Side-chain edits in a minibinder against Streptomyces SsgA

Target, the sporulation and cell division protein SsgA: MTAAAHGTVHADIAMHSVDALGTLHRLDAGFDYDPADPFAITVTFRTAYGDVAWTFARDLLLEGIDTPAGDGDVHVWPSDDEDGRPVVVIELESDDGQLLAQAPRWAVRRFAARTLRSVPAGTESALLDLDAVLDALLAS

Starting minibinder, 63 residues: MLRIPVYEIDEDGKIRWVKSEKAEEVDFSELGLEVLKSAVVNGMRAYLAEDPDGEVYLVLVAD

The predicted pose of the binder on its target:
Amino acid sequence: MTAAAHGTVHADIAMHSVDALGTLHRLDAGFDYDPADPFAITVTFRTAYGDVAWTFARDLLLEGIDTPAGDGDVHVWPSDDEDGRPVVVIELESDDGQLLAQAPRWAVRRFAARTLRSVPAGTESALLDLDAVLDALLAS
Amino acid sequence: MLRIPVYEIDEDGKIRWVKSEKAEEVDFSELGLEVLKSAVVNGMRAYLAEDPDGEVYLVLVAD
């Protein structure tokens, strides 16, 4: 499958985490989208202690690029970095703490646009033919 | 790692994505679900499952 066809989307995006003192630390991340699970994206953070992956709604990321959006433990919103450059902030909350990470907005927007070219918003269910899967299961 | 999307099925039969998990294997007790039926459909393991409130879910497991 070529990069231009319907398929998976992957982007390595150099992010920064923000600590309690407001200090930025480099945080490399992988953004992944797979049409086999067309409603979700996965962000994998490359930490010193290993990779940490979060899977959440693509729609949350799409909305969060331009306006604050949140659902449970995941919040995404547009902001600016210290130099006034546009960023997208991703906040992840767990029982063990909070990660606040920012990425260049252009990079997140480019990833998002690539996922939409792979599977346009609103066409996810048709791609999987979920009604047919359910019918086959019930007809067992 | 298995990819485990979970879909909710409403009373009209409409199917809505709820969440996706990645795990070495599917664990329905951790999902809070009881399996009602299962079958292999189009190379995927499909499960029809129910939570304690009676809500019905479709869980699809793919490699």

The site on SsgA combined a largely hydrophobic helix (Leu130 to Ala139), a loop bearing Asp37 and Phe39, and strand residues including Ala40 and Thr55 to Ala57. The binder faced it with its strands. All structures and binding outcomes were computational estimates, and none was measured. Each candidate was compared with the baseline, the best design so far, and its edits were kept only where stated. Residues below are the binder's unless marked as the target's.

Candidate 1 changed serine 38 to asparagine and alanine 46 to arginine, both at the edge of target Leu137. It scored below the baseline. Arg46 met target Val133, but Ile15 and Val41 lost helix contacts, suggesting that a long, charged side chain fitted poorly here.

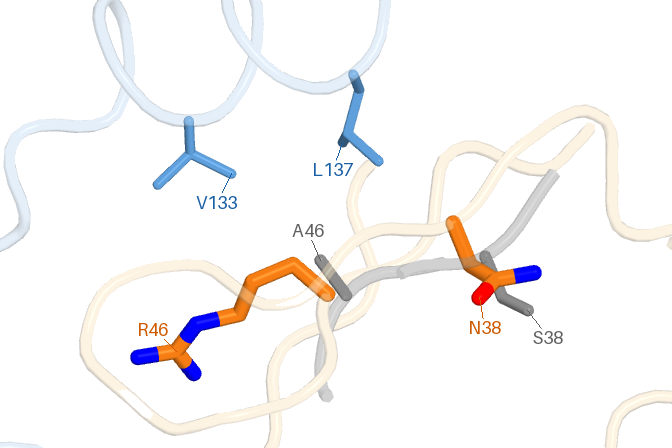
Alanine 46 to arginine and serine 38 to asparagine (old side chains gray, new orange), with target Val133 and Leu137 (blue). The close-ups each come from a single predicted structure, whose polar contacts are dashed; the text goes by what most predictions agree on, which may be fewer bonds.

Candidate 2 changed proline 5 to methionine, valine 26 to proline and tyrosine 47 to phenylalanine. Pro5 had grazed target Asp37 and Tyr47 target Leu137, while Val26 had no lasting contact. The set was predicted to be advantageous and became the baseline. Met5 rested against target Asp37, and Trp17 reached target Phe56. Removing proline from a strand may have helped, although no edit was isolated.

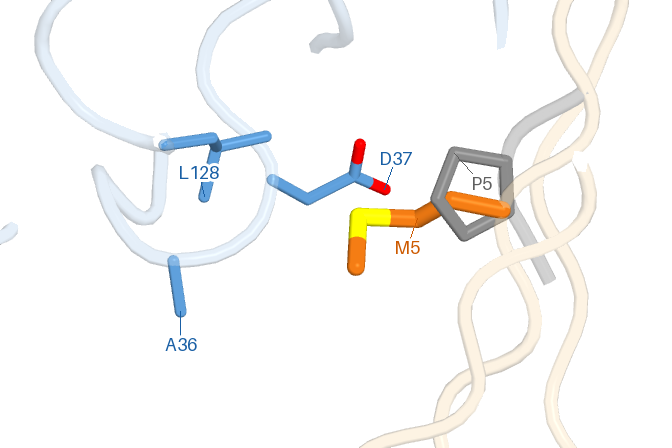
Proline 5 to methionine, with target Ala36, Asp37 and Leu128.

Candidate 3 changed methionine 5 to arginine, beside target Asp37, and valine 41 to glutamate, against target Val133 and Ala136. Predicted binding diminished greatly, and no reliable pose emerged. A carboxylate on that nonpolar patch was a plausible cause.

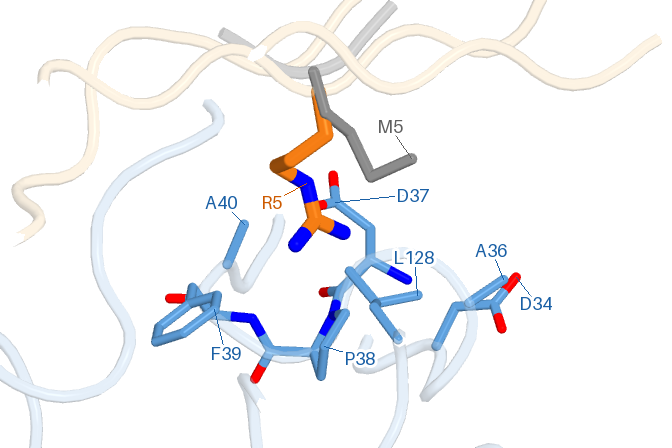
Methionine 5 to arginine, overlaid on the earlier pose, with target Asp34, Ala36 to Ala40 and Leu128.

Candidate 4 combined methionine 5 to arginine, tryptophan 17 to phenylalanine and methionine 44 to valine. Met5 had touched target Asp37, Trp17 had covered target Phe39, Ala40 and Thr55 to Ala57, and Met44 had brushed target Leu128. The combination was predicted to be damaging. Phe17 kept the same partners and Arg5 hydrogen-bonded to the backbone of target Ala36, but Arg3 lost contacts, perhaps through repulsion between the arginines.

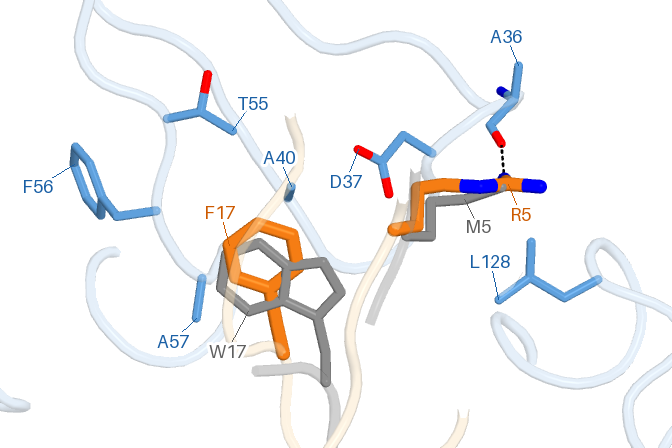
Tryptophan 17 to phenylalanine and methionine 5 to arginine, with target residues including Asp37, Ala40 and Phe56.

Candidate 5 changed tryptophan 17 to methionine, on that same broad patch, and serine 20 to leucine, where the hydroxyl had hydrogen-bonded to target Asp37. It scored far below the baseline. Met17 retained only target Phe39, Leu20 met target Thr55, and Arg3 and Met5 stopped packing against target Asp37. Two neighboring anchors had probably weakened together.

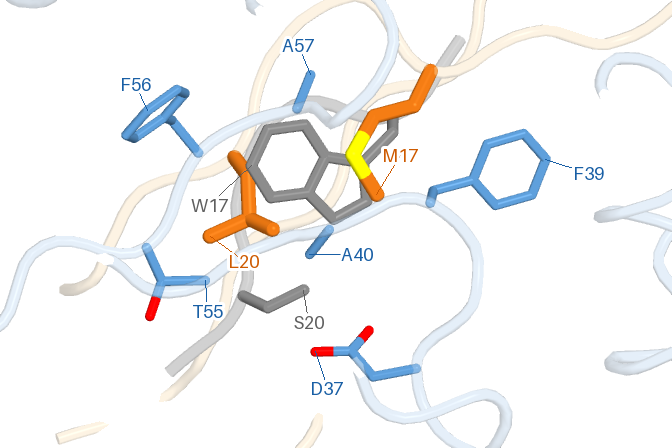
Tryptophan 17 to methionine and serine 20 to leucine, with target residues including Asp37, Phe39 and Thr55.

Candidate 6 changed only tryptophan 17 to glycine, over target Phe39 and the adjoining strands. This was predicted to diminish binding. Gly17 merely grazed target Asp71, and new packing by Ile15 and Val18 apparently could not replace the ring.

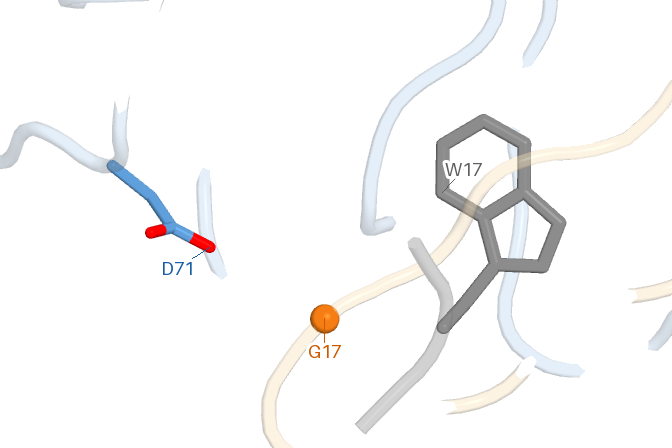
Tryptophan 17 to glycine, with the old binder overlaid on the new pose and target Asp71 drawn.

Candidate 7 changed lysine 37 to histidine, valine 41 to lysine and alanine 46 to leucine. Lys37 had hydrogen-bonded to the backbone of target Leu138 and Ser140, and the other two had lain against the helix. The predicted damage was large. Leu46 packed against target Val133 and Leu137, but His37 lost the hydrogen bonds and Lys41 hardly engaged the helix, losses that probably dominated.

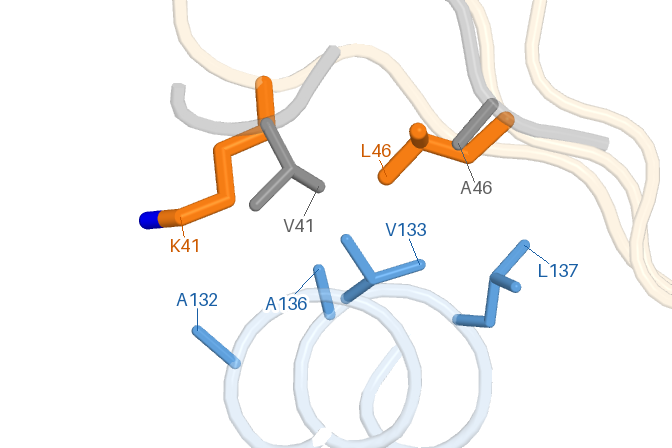
Alanine 46 to leucine and valine 41 to lysine, with target Ala132, Val133, Ala136 and Leu137.

Candidate 8 changed serine 20 to arginine, valine 41 to leucine and asparagine 42 to leucine. Ser20 had bonded to target Asp37, while Val41 and, faintly, Asn42 had touched target Val133. It scored far below the baseline. The binder could not be placed reliably, so contacts offered no explanation.

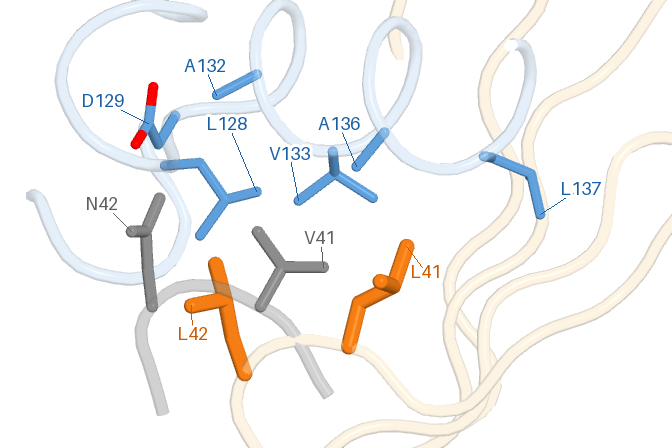
Valine 41 to leucine and asparagine 42 to leucine, with target residues including Leu128, Val133 and Ala136.

Candidate 9 changed isoleucine 15 to lysine, against target Leu130, and lysine 22 to leucine, which had lacked a steady partner. The pair was predicted to boost binding and was carried forward. Lys15 kept target Leu130 and added a salt bridge to target Asp131, while Leu22 skimmed the target's strands. Lysine's hydrocarbon stem and charged tip likely suited this mixed surface, though either edit could have contributed.

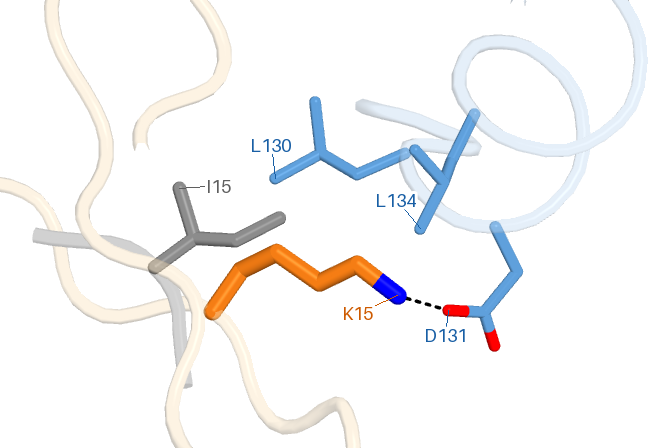
Isoleucine 15 to lysine, with target Leu130, Asp131 and Leu134.

Candidate 10 changed serine 20 to lysine at the hydrogen bond with target Asp37. The edit was predicted to be severely damaging. Lys20 formed a salt bridge with that aspartate, but Arg3 and Met5 lost their hold on it. The longer side chain seemingly displaced a better arrangement.

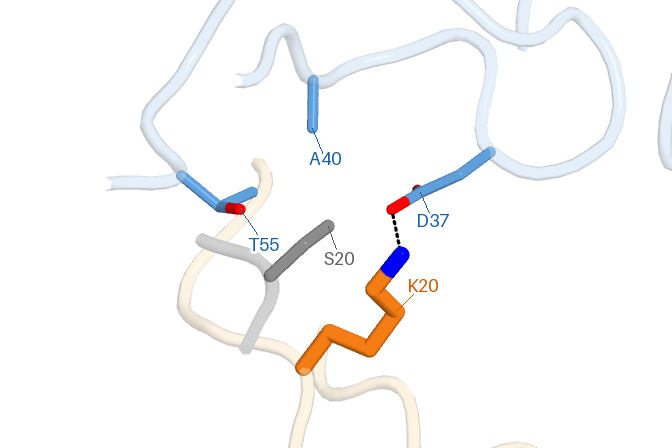
Serine 20 to lysine, with target Asp37, Ala40 and Thr55.

Candidate 11 changed methionine 1 to lysine, lysine 15 to phenylalanine and alanine 39 to phenylalanine. Met1 had no stable contact, Lys15 had paired with target Asp131, and Ala39 had brushed target Leu137. It scored far below the baseline. Both rings met the helix, but the pose shifted, the salt bridge disappeared, and Tyr7, Ile9 and Lys37 lost helix contacts, suggesting excess bulk.

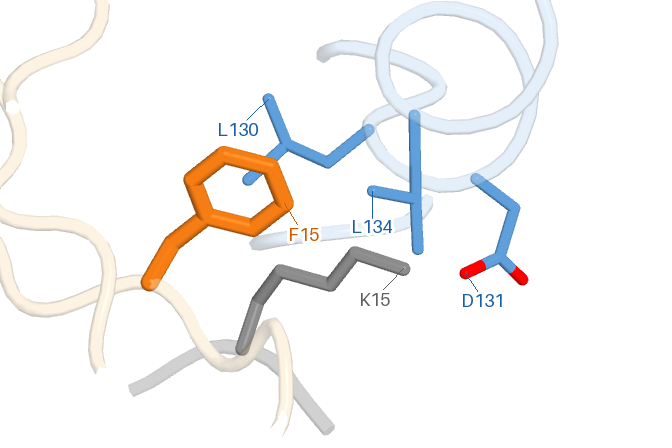
Lysine 15 to phenylalanine, with target Leu130, Asp131 and Leu134.

Candidate 12 changed tryptophan 17 to phenylalanine, on target Phe39, Ala40 and Ala57, and valine 41 to isoleucine, on target Val133 and Ala136. Predicted binding diminished. Both kept their partners and Ile41 added target Leu137, leaving the decline unexplained.

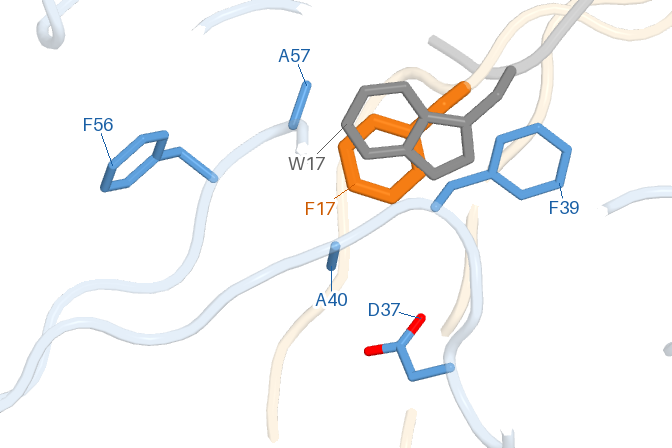
Tryptophan 17 to phenylalanine, with target residues including Phe39, Ala40 and Ala57.

Candidate 13 changed methionine 5 to tyrosine, lysine 15 to tyrosine and glutamate 21 to leucine. These positions had touched target Asp37, Asp131 and, lightly, Thr55, respectively. It scored below the baseline. Tyr15 traded the salt bridge for hydrogen bonds, and Arg3 lost its bridge to target Asp37. The missing charge pairs may have been responsible.

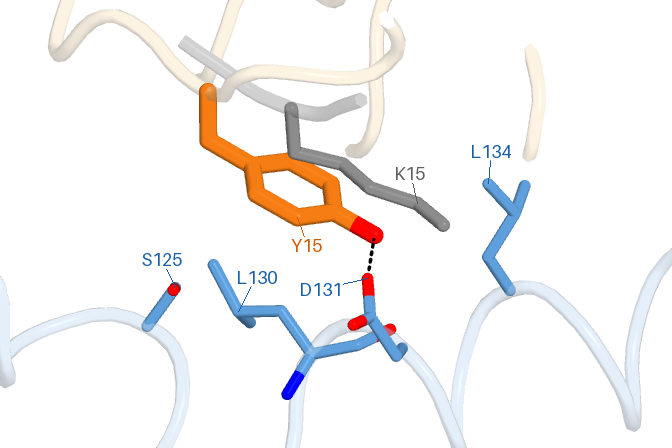
Lysine 15 to tyrosine, with target Ser125, Leu130, Asp131 and Leu134.

Candidate 14 changed alanine 46 to methionine, where the methyl group had rested on target Leu137. This was predicted to be damaging. Met46 met target Val133 instead and Val41 lost that contact, suggesting competition for limited room.

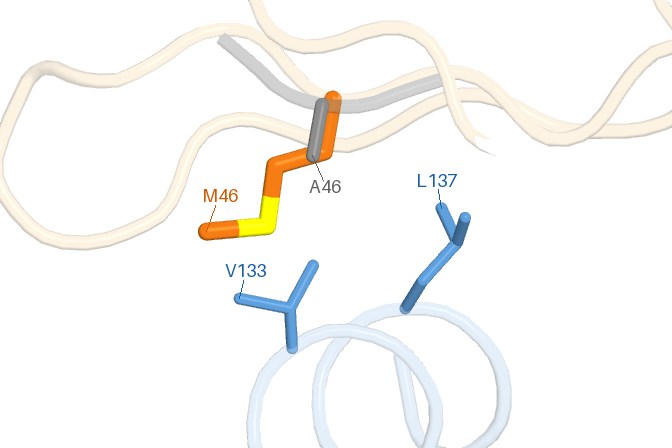
Alanine 46 to methionine, with target Val133 and Leu137.

Candidate 15 changed tyrosine 7 to phenylalanine, among target Phe39, Leu128 and Leu130, and leucine 48 to lysine, loosely beside target Leu134, Leu137 and Leu138. The pair scored below the baseline. Phe7 preserved the ring's contacts, but Lys37, Val41 and Leu58 lost helix contacts, possibly because a charge now faced the leucines.

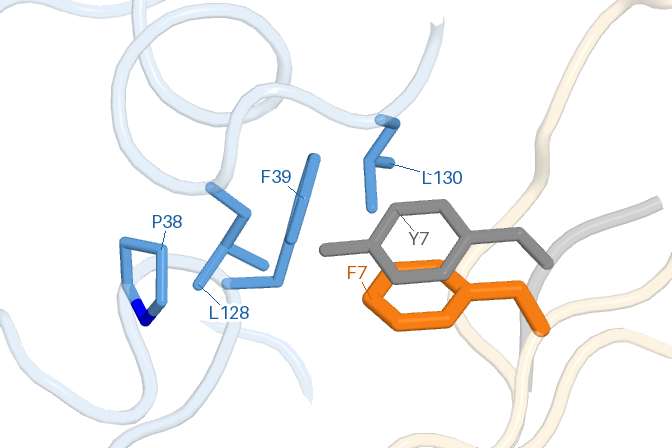
Tyrosine 7 to phenylalanine, with target Pro38, Phe39, Leu128 and Leu130.

Candidate 16 changed lysine 15 to glutamate, alanine 39 to glycine and leucine 48 to glycine. Lys15 had paired with target Asp131, and the others had grazed target Leu137. The edits were predicted to diminish binding. Glu15 put a negative charge near target Asp131, so repulsion was likely, and the glycines may also have loosened their strands.

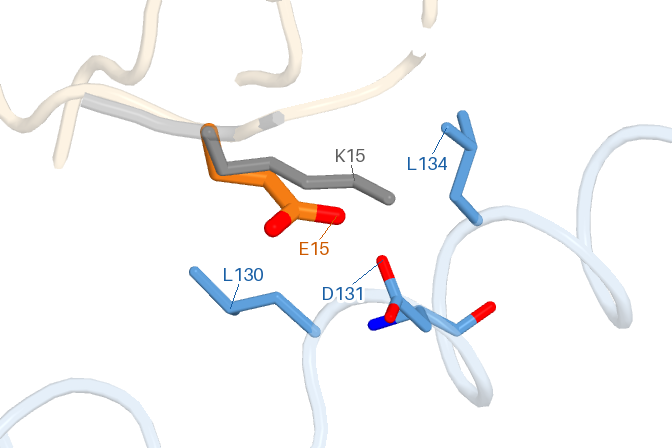
Lysine 15 to glutamate, with target Leu130, Asp131 and Leu134.

Candidate 17 changed glutamate 21 to methionine, in light contact with target Thr55. It scored above the baseline and replaced it. The contacts were essentially unchanged and did not explain the gain.

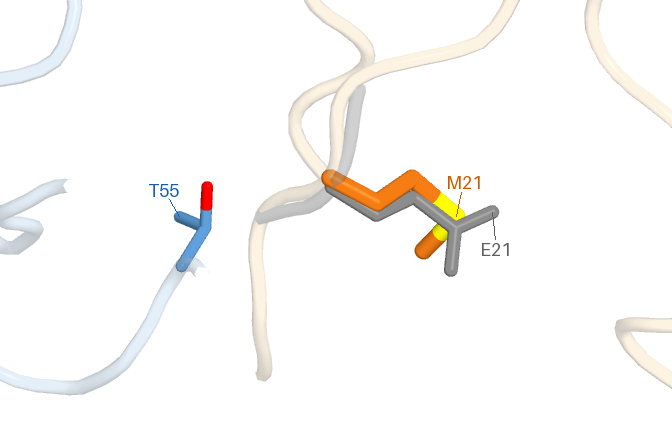
Glutamate 21 to methionine, with target Thr55.

Candidate 18 changed leucine 22 to phenylalanine, alanine 39 to valine and leucine 60 to methionine. Ala39 had sat against target Leu137, while Leu22 had skimmed the target's strands and Leu60 its helix. The set was predicted to be damaging. All three packed more extensively, but Val41 lost target Val133 and Ala136, perhaps lifted away by the added bulk.

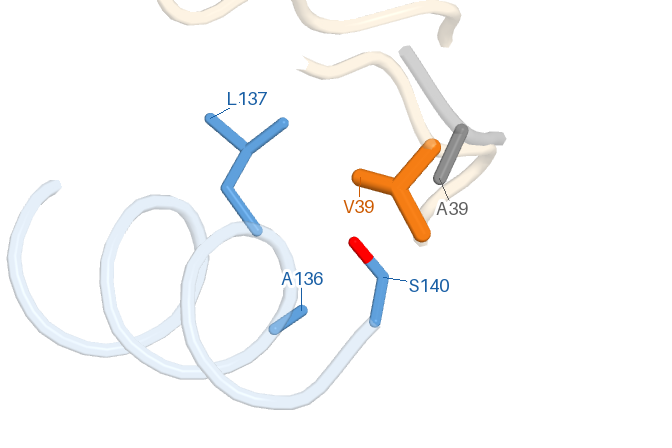
Alanine 39 to valine, with target Ala136, Leu137 and Ser140.

The best design was candidate 17, which carried Met5, Lys15, Met21, Leu22, Pro26 and Phe47. It scored far above the start and had a confidently predicted interface.

Final sequence: MLRIMVYEIDEDGKKRWVKSMLAEEPDFSELGLEVLKSAVVNGMRAFLAEDPDGEVYLVLVAD

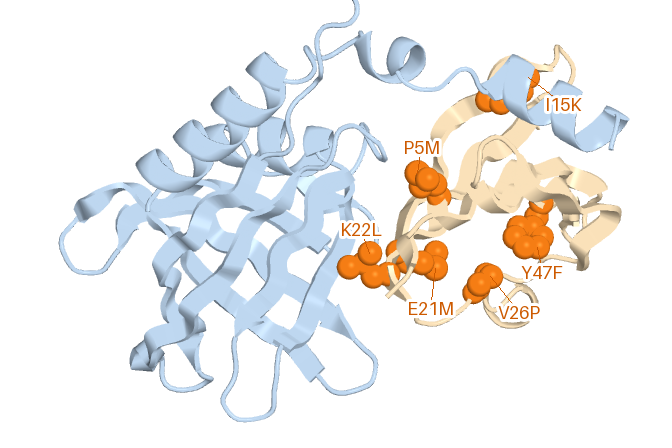
The final complex, with the target pale blue, the binder pale orange and side chains differing from the start as orange spheres.

At the target's loop and strands, the predictions favored Arg3, Met5 and a small hydrogen-bonding Ser20 around target Asp37, with the broad ring of Trp17 over target Phe39, Ala40 and Ala57. Along the helix, they favored hydrophobic cover from Tyr7, Ile9 and Leu58 and compact nonpolar side chains at Ala39, Val41 and Ala46. Lysines flanked this patch, with Lys15 pairing with target Asp131 and Lys37 bonding to the backbone at the helix end. The predictions disfavored designs that shrank Trp17, lengthened Ser20, gave up the positive charge at position 15, or added bulk or charge against target Val133 and Leu137, even when new contacts formed.